The target is a DUF302 domain-containing protein from Gemmatimonadaceae: MTLPSPYAVPDLLDRLSALVVARELVVFARIEFSHDATAAGLTLSPMAQLVFGHPRGGTPVLAAAPLAGLELPLRALAWTDADANVWLSYVDPAELQDRYALPDSQAAGLQIIHELCLHAVA

The starting design is a 68-residue minibinder: DPAREMRELLRAARAGYREIRRRENRRRREAEASGDAAAVRRVRRGMRELADGFRETMELIEELFDSQ

The predicted pose of the binder on its target:
Amino acid sequence: MTLPSPYAVPDLLDRLSALVVARELVVFARIEFSHDATAAGLTLSPMAQLVFGHPRGGTPVLAAAPLAGLELPLRALAWTDADANVWLSYVDPAELQDRYALPDSQAAGLQIIHELCLHAVA
Amino acid sequence: DPAREMRELLRAARAGYREIRRRENRRRREAEASGDAAAVRRVRRGMRELADGFRETMELIEELFDSQ
């Protein structure tokens, strides 16, 4: 899923982070790709990632499907393309479910990323 | 009220898209004034991609509330 954003990358992730916390989820990490590149003397158009999920994590999912740990907890990428457009991208929970053979009950808990990202770009 | 929430989200998404379009139109006009044909092409391509992304955003909003 890839959604256009009227917000710059920092503001977009601040909005998403606030929405995550408002839903009683936890922000586990914020990875500042373009800031890290600048600190290393390199150039990258604004880009950062938010990693978030349930406070207890995904222990039942990971116990049953350990390889899902490659793509969970949930993640969203805020990035700037060559045309200066800003996007919010994330893996569709249906693709995660299919790829890792997740039970419906566990995949249902991942659906919240659609709503969170829609509100973040609104 | 899910119907009201959907309408508010659709309205906000449209407003955001209008703001992006205004910004991109300014960039296109500046590139035209400078004679930078390659920049004009880049802005026009980006505006087409934005229109596609906005359509998908609207479809996702509708799907989200149809499942409730």

Two binder helices face a site that includes the target's N-terminal stretch from Met1 to Pro6, a strand-and-loop region from Asp81 to Trp87, and the C-terminal helix running from His114 toward Ala122. All structures and binding effects described here are computed, not measured. Changed residues always belong to the binder, and the partners they touch belong to the target.

Trial 1 changes glutamate 24 to leucine and leucine 64 to valine. Glu24, in the first helix, grazes Asp83 and Asn85, while Leu64, in the second, rests on Glu115. Predicted affinity falls sharply, and the starting design remains the running best. No reliable pose emerges, so neither change can be singled out.

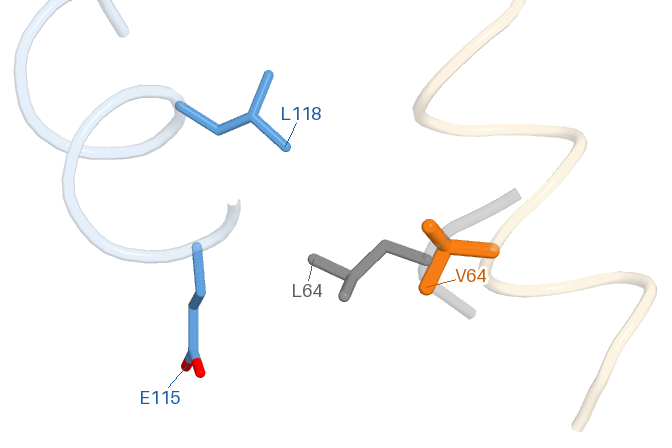
Leucine 64 to valine, overlaid on the earlier pose near Glu115 and Leu118, with the old side chain gray, the new one orange and target residues blue. In every panel, a dashed line is a polar contact in that particular model; the text counts only contacts that most of the models share.

Trial 2 changes leucine 50 to phenylalanine and glutamate 56 to glutamine, both in the second helix. Leu50 lies against Asn85 and Trp87, and Glu56 brushes Thr2. The pair ranks worse and is dropped. The binder's placement is uncertain, though a rigid ring may fit poorly where leucine sat.

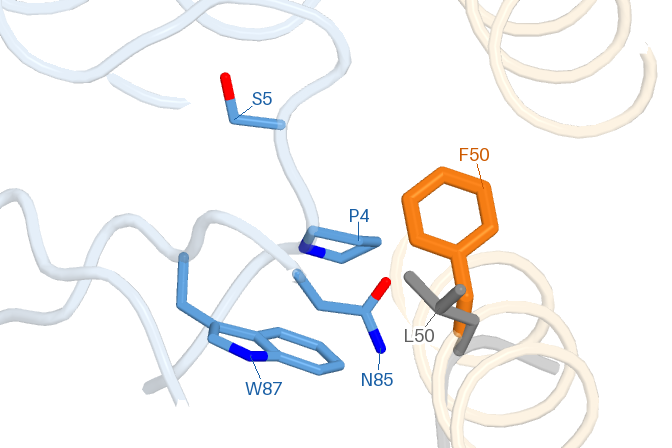
Leucine 50 to phenylalanine beside target Pro4, Asn85 and Trp87.

Trial 3 changes leucine 9 to valine, isoleucine 20 to glutamate, glycine 46 to aspartate and leucine 50 to phenylalanine. Leu9 touches Leu118 and His119, Ile20 touches Pro6, and Leu50 touches Trp87 and Asn85, to which the Gly46 backbone hydrogen-bonds. The modelled interface deteriorates greatly, leaving no dependable pose. Lost nonpolar contact and a new acid near target Asp83 are both plausible causes.

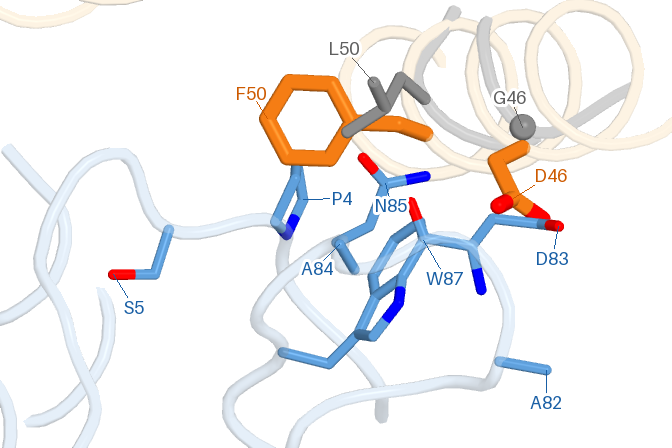
Leucine 50 to phenylalanine and glycine 46 to aspartate, overlaid on the earlier pose near target Asp83, Asn85 and Trp87.

Trial 4 changes alanine 12 to glycine and methionine 58 to leucine. Ala12 sits against Ala122, while Met58 has no lasting partner. Predicted affinity rises, and this becomes the running best. Gly12 only grazes Ala122 and Leu58 stays out of contact, so the contacts do not explain the gain.

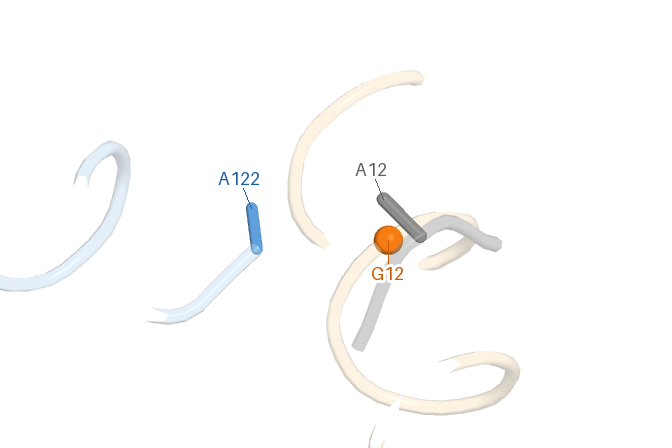
Alanine 12 to glycine beside target Ala122.

Trial 5 changes leucine 9 to tyrosine and arginine 42 to lysine. Leu9 rests on Leu118 and His119, and Arg42 skims Asp83. The pair is computed to be strongly unfavorable, and the binder finds no convincing position. Tyrosine may be too bulky against the target's helix.

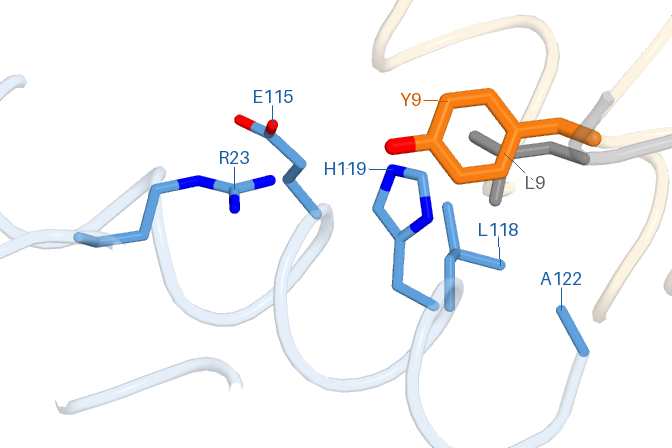
Leucine 9 to tyrosine, overlaid on the earlier pose near target Leu118 and His119.

Trial 6 changes glycine 16 to asparagine, isoleucine 20 to leucine, arginine 23 to lysine and glycine 53 to alanine. Gly16 brushes Pro6, Ile20 covers Pro4 through Pro6, the binder's Arg23 hydrogen-bonds to the Pro6 backbone, and Gly53 skims Pro4 and Trp87. Predicted affinity is lower. Asn16 bonds to the Pro4 backbone and Ala53 presses on Pro4 and Trp87, but Lys23 loses the Pro6 bond and the binder's Leu50 leaves Asn85 and Trp87 for Pro4. Those losses may outweigh the gains.

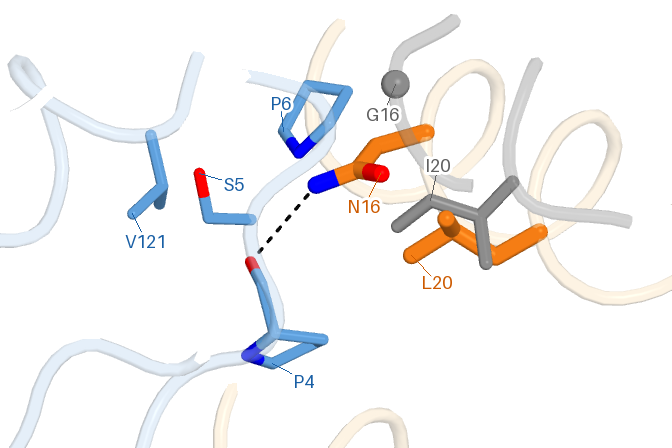
Isoleucine 20 to leucine and glycine 16 to asparagine near target Pro4, Pro6 and Val121.

Trial 7 changes arginine 14 to alanine, isoleucine 20 to glycine, glycine 53 to lysine and leucine 64 to isoleucine. Arg14 has no regular partner, Ile20 covers Pro4 through Pro6, Gly53 lies near Pro4 and Trp87, and Leu64 meets Glu115. The variant ranks far worse, with no trustworthy pose. It may both uncover the prolines and force a long charged chain into a narrow space.

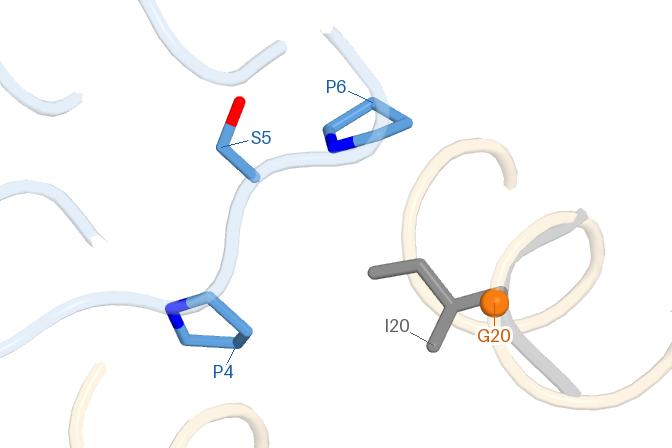
Isoleucine 20 to glycine, overlaid on the earlier pose near target Pro4, Ser5 and Pro6.

Trial 8 changes glutamate 5 to alanine, leucine 9 to valine, arginine 23 to isoleucine and arginine 42 to glycine. Glu5 hydrogen-bonds to His119 near the like-charged Glu115, Leu9 touches Leu118 and His119, the binder's Arg23 bonds to Pro6, and Arg42 skims Asp83. Predicted affinity falls steeply. The pose is unresolved, but the new side chains cannot make either hydrogen bond, which may contribute.

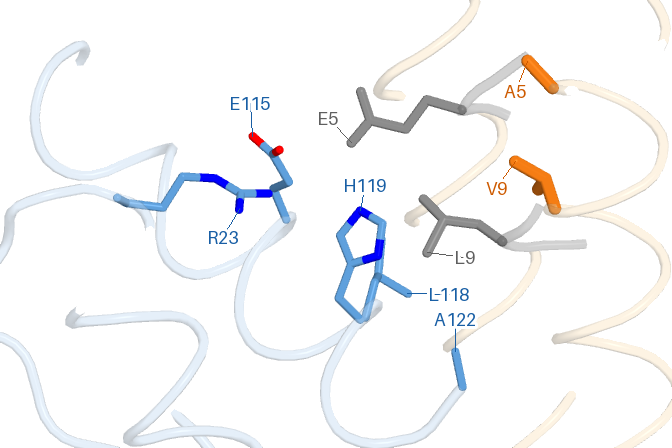
Leucine 9 to valine and glutamate 5 to alanine, overlaid on the earlier pose near target Glu115, Leu118 and His119.

Trial 9 changes glycine 16 to asparagine, isoleucine 20 to leucine, glutamate 24 to leucine and leucine 64 to proline. Gly16 and Ile20 face Pro6, Glu24 grazes Asn85, and Leu64 rests on Glu115. The modelled interface deteriorates badly, and no firm placement remains. Proline is a likely suspect, since it can disrupt the helix where it meets the target.

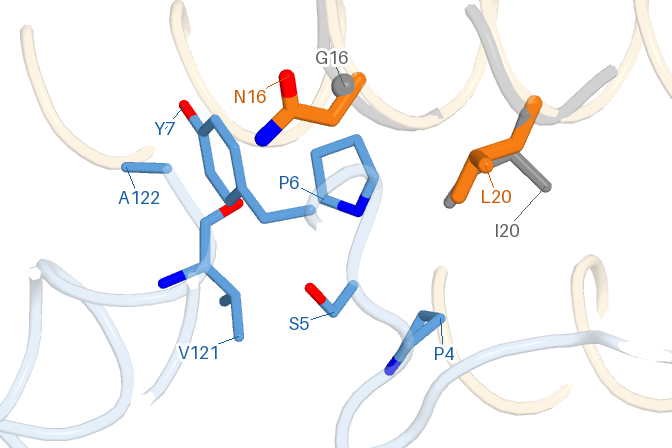
Isoleucine 20 to leucine and glycine 16 to asparagine, overlaid on the earlier pose near target Pro4, Pro6 and Val121.

Trial 10 changes arginine 27 to glutamate and leucine 60 to arginine. Arg27 hydrogen-bonds to the Asp83 backbone, and Leu60 nestles against Met1, His114 and Leu118. Predicted affinity is much lower, without a credible pose. Both changes look ill-suited: one brings an acid toward an acidic loop, the other a charge into a largely nonpolar patch.

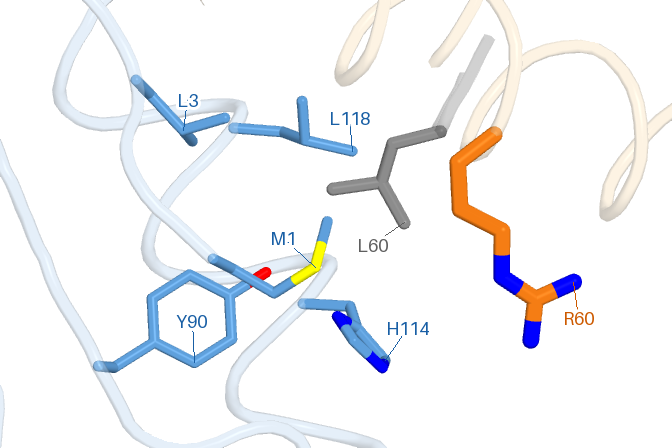
Leucine 60 to arginine, overlaid on the earlier pose near target Met1, His114 and Leu118.

Trial 11 changes glutamate 5 to glutamine, arginine 23 to tyrosine, glycine 53 to lysine and glutamate 56 to phenylalanine. Glu5 bonds to His119 and the binder's Arg23 to Pro6, while Gly53 skims Pro4 and Trp87 and Glu56 brushes Thr2. The set is computed to be highly unfavorable. The placement is unreliable, and crowding by the larger side chains is one possible reason.

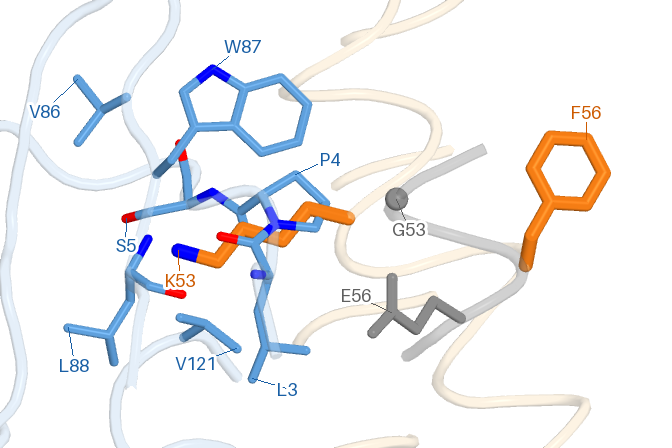
Glycine 53 to lysine and glutamate 56 to phenylalanine, overlaid on the earlier pose near target Leu3, Pro4 and Trp87.

Trial 12 changes isoleucine 20 to valine and leucine 64 to tryptophan. Ile20 spans Pro4 through Pro6, and Leu64 touches Glu115. This pair ranks far worse and yields no secure pose. Valine may cover the prolines less well, or tryptophan may be too large beside the target's helix.

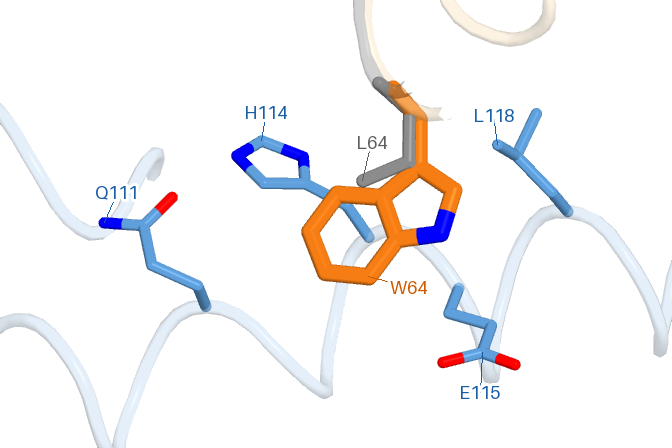
Leucine 64 to tryptophan near target His114, Glu115 and Leu118.

Trial 13 changes glycine 12 to phenylalanine and leucine 60 to histidine. Gly12 grazes Ala122, and Leu60 contacts Met1, His114 and Leu118. Predicted affinity falls. The binder adopts a different pose, with Phe12 on Glu115 and His119, and His60 touching Ala94 and hydrogen-bonding to Gln97 and Gln111. These contacts apparently do not make up for the original packing.

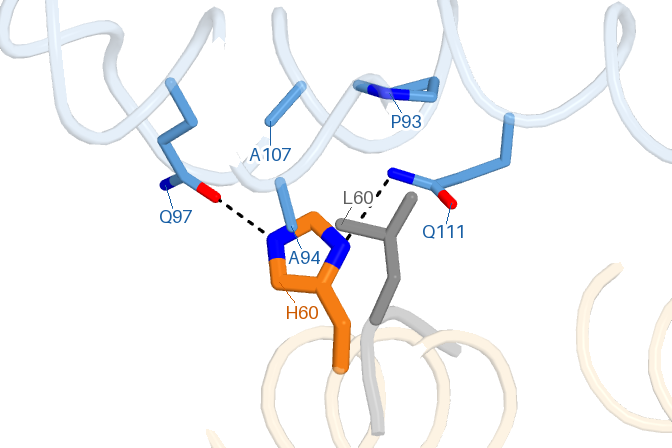
Leucine 60 to histidine near target Ala94, Gln97 and Gln111, with the old binder overlaid on the new pose.

Trial 14 changes glutamate 24 to leucine and phenylalanine 54 to tyrosine. Glu24 lightly touches Asn85, as Phe54 does Pro4. Predicted affinity is essentially unchanged, and the trial 4 design remains the running best. Leu24 settles on Asn85 and Tyr54 still only skims Pro4, while the binder's Leu50 trades Asn85 and Trp87 for Pro4. Gains and losses may cancel.

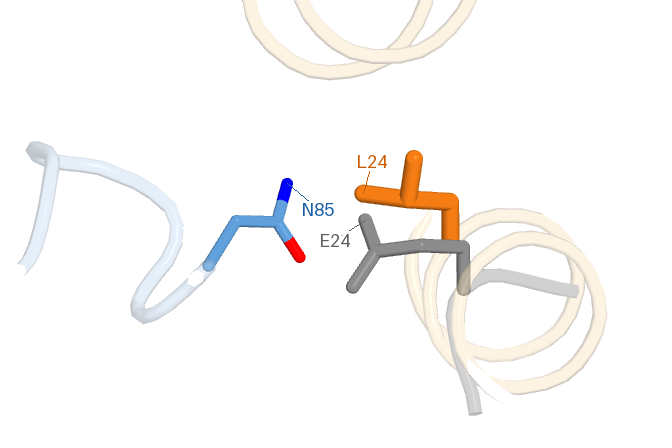
Glutamate 24 to leucine beside target Asn85.

Trial 15 changes arginine 23 to leucine and glycine 53 to alanine. The binder's Arg23 lies on Pro6 and bonds to its backbone, and Gly53 skims Pro4 and Trp87. The modelled interface deteriorates severely, with no clear pose. Leucine cannot supply the hydrogen bond, although even alanine's methyl group could crowd position 53.

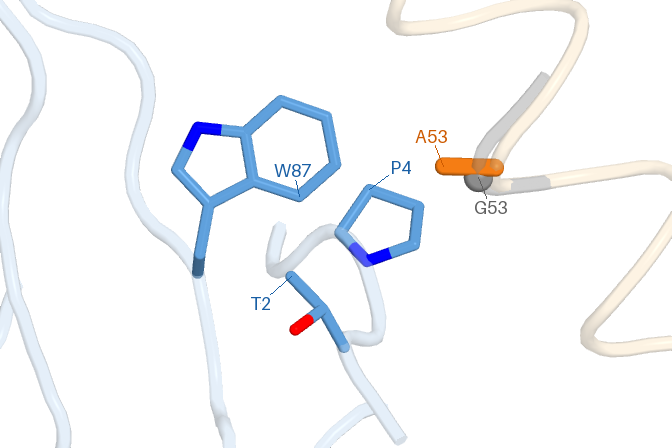
Glycine 53 to alanine, overlaid on the earlier pose near target Thr2, Pro4 and Trp87.

Trial 16 changes glycine 46 to valine, leucine 60 to lysine, isoleucine 61 to leucine and leucine 64 to alanine. Gly46 brushes Asp83 and Asn85, and the other three together cover Met1, His114, Glu115 and Leu118. Predicted affinity is far lower, and the binder cannot be placed with confidence. Adding charge and removing bulk probably spoils the packing around target Leu118.

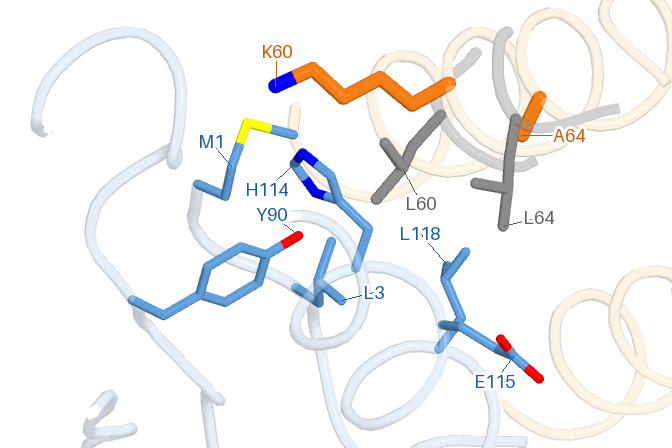
Leucine 60 to lysine and leucine 64 to alanine, overlaid on the earlier pose near target Met1, Glu115 and Leu118.

Trial 17 changes glycine 16 to asparagine, isoleucine 20 to leucine, leucine 64 to valine and phenylalanine 65 to tyrosine. Gly16 and Ile20 face Pro6, Leu64 meets Glu115, and Phe65 has no persistent contact. The modelled interface improves, giving a new running best. Asn16 touches Pro6 and bonds to the Val121 backbone, and Leu20 rests on Ser5 and Pro6. Val64 reaches His114, Glu115 and Leu118, while Tyr65 lies on Glu115 and hydrogen-bonds to His119. The added bonds plausibly help, but the first three changes also appeared in variants that ranked worse, so their value may depend on context.

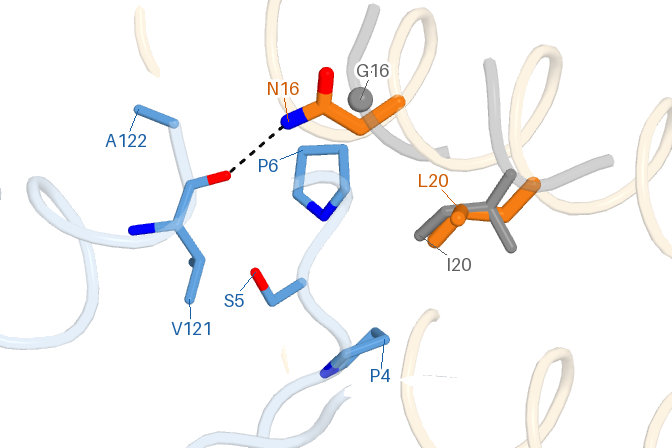
Isoleucine 20 to leucine and glycine 16 to asparagine near target Pro6, Val121 and Ala122.

Trial 18 changes proline 2 to arginine and threonine 57 to glutamine. Pro2 has no consistent partner, and Thr57 only skims Leu3, Pro4 and Leu118. The pair is computed to be favorable and is carried forward. Arg2 forms a salt bridge with Glu115, perhaps offsetting the nearby charge of the binder's Glu5, and the longer Gln57 reaches Leu3 and Pro4. Either could account for the gain.

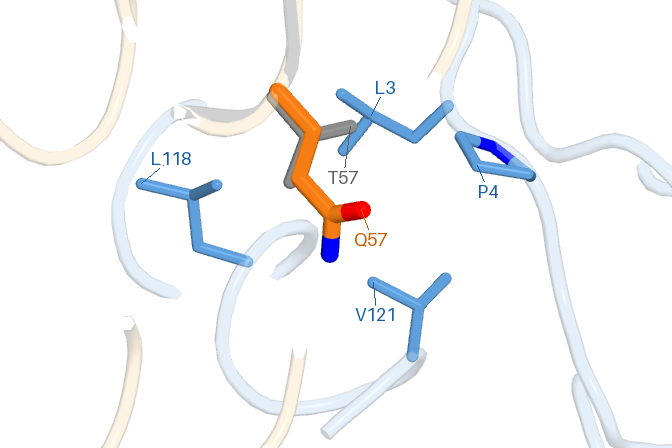
Threonine 57 to glutamine near target Leu3, Pro4 and Leu118.

Trial 19 changes glycine 12 to alanine, glutamate 19 to leucine, alanine 39 to arginine and glutamate 62 to proline. None of the old residues keeps a contact with the target. Predicted affinity is higher, and all four changes are kept. Only Ala12 touches the target, at Ala122. Elsewhere in the binder, Leu9 regains Leu118, and Arg23 bonds to Asn85 as Glu24 and Arg27 let go of it. The restored packing may help, but trial 4 gained while removing this same alanine, so the cause is uncertain.

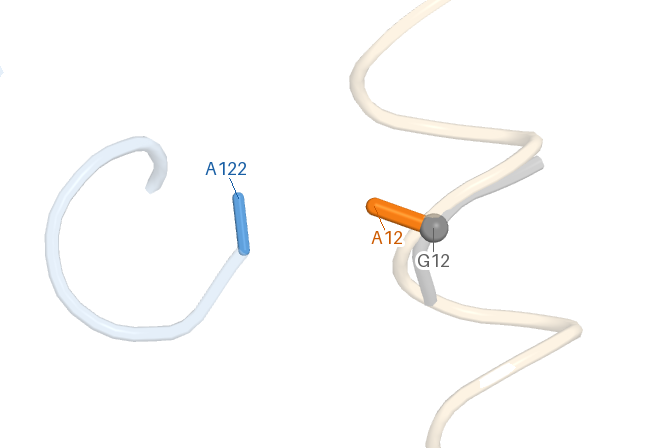
Glycine 12 to alanine beside target Ala122.

The trial 19 design is the overall best, ranking far better than the start, with a confidently predicted interface. Its sequence is: DRAREMRELLRAARANYRLLRRRENRRRREAEASGDAARVRRVRRGMRELADGFREQLELIPEVYDSQ

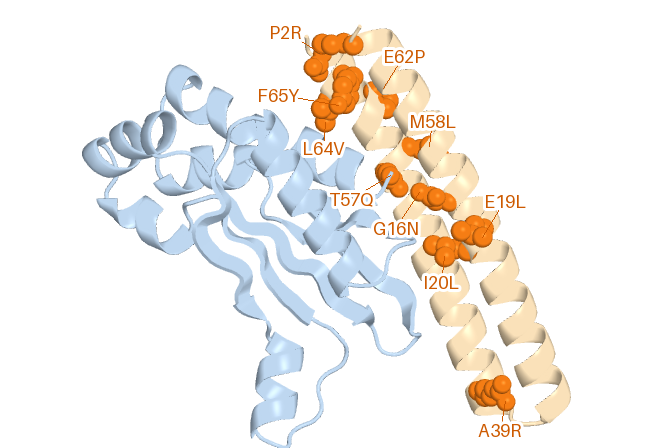
The whole final complex, with the target pale blue, the binder pale orange and side chains that differ from the start as orange spheres.

The predictions favor medium-sized aliphatic side chains around the target's Leu118, supplied by the binder's Leu9, Leu60, Ile61 and Val64, with a small residue at position 12 facing Ala122. They also favor covering the target's N-terminal stretch, with leucine or isoleucine at 20 on Pro6, Phe54 on Pro4 and Gln57 on Leu3. Polar partners surround this packing: the binder's Arg2 pairs with Glu115, Glu5 and Tyr65 bond to His119, Asn16 to the Val121 backbone, and Arg23 and Arg27 to Asn85 and the Asp83 backbone.

The predictions disfavor charged or polar residues at binder position 60, aromatic rings at 9, 12, 50 or 64, proline at 64, replacing either arginine 23 or glycine 53, and added acids facing the target's Asp83. Because every trial combines changes, these preferences are inferred from groups, and none is established for a single residue.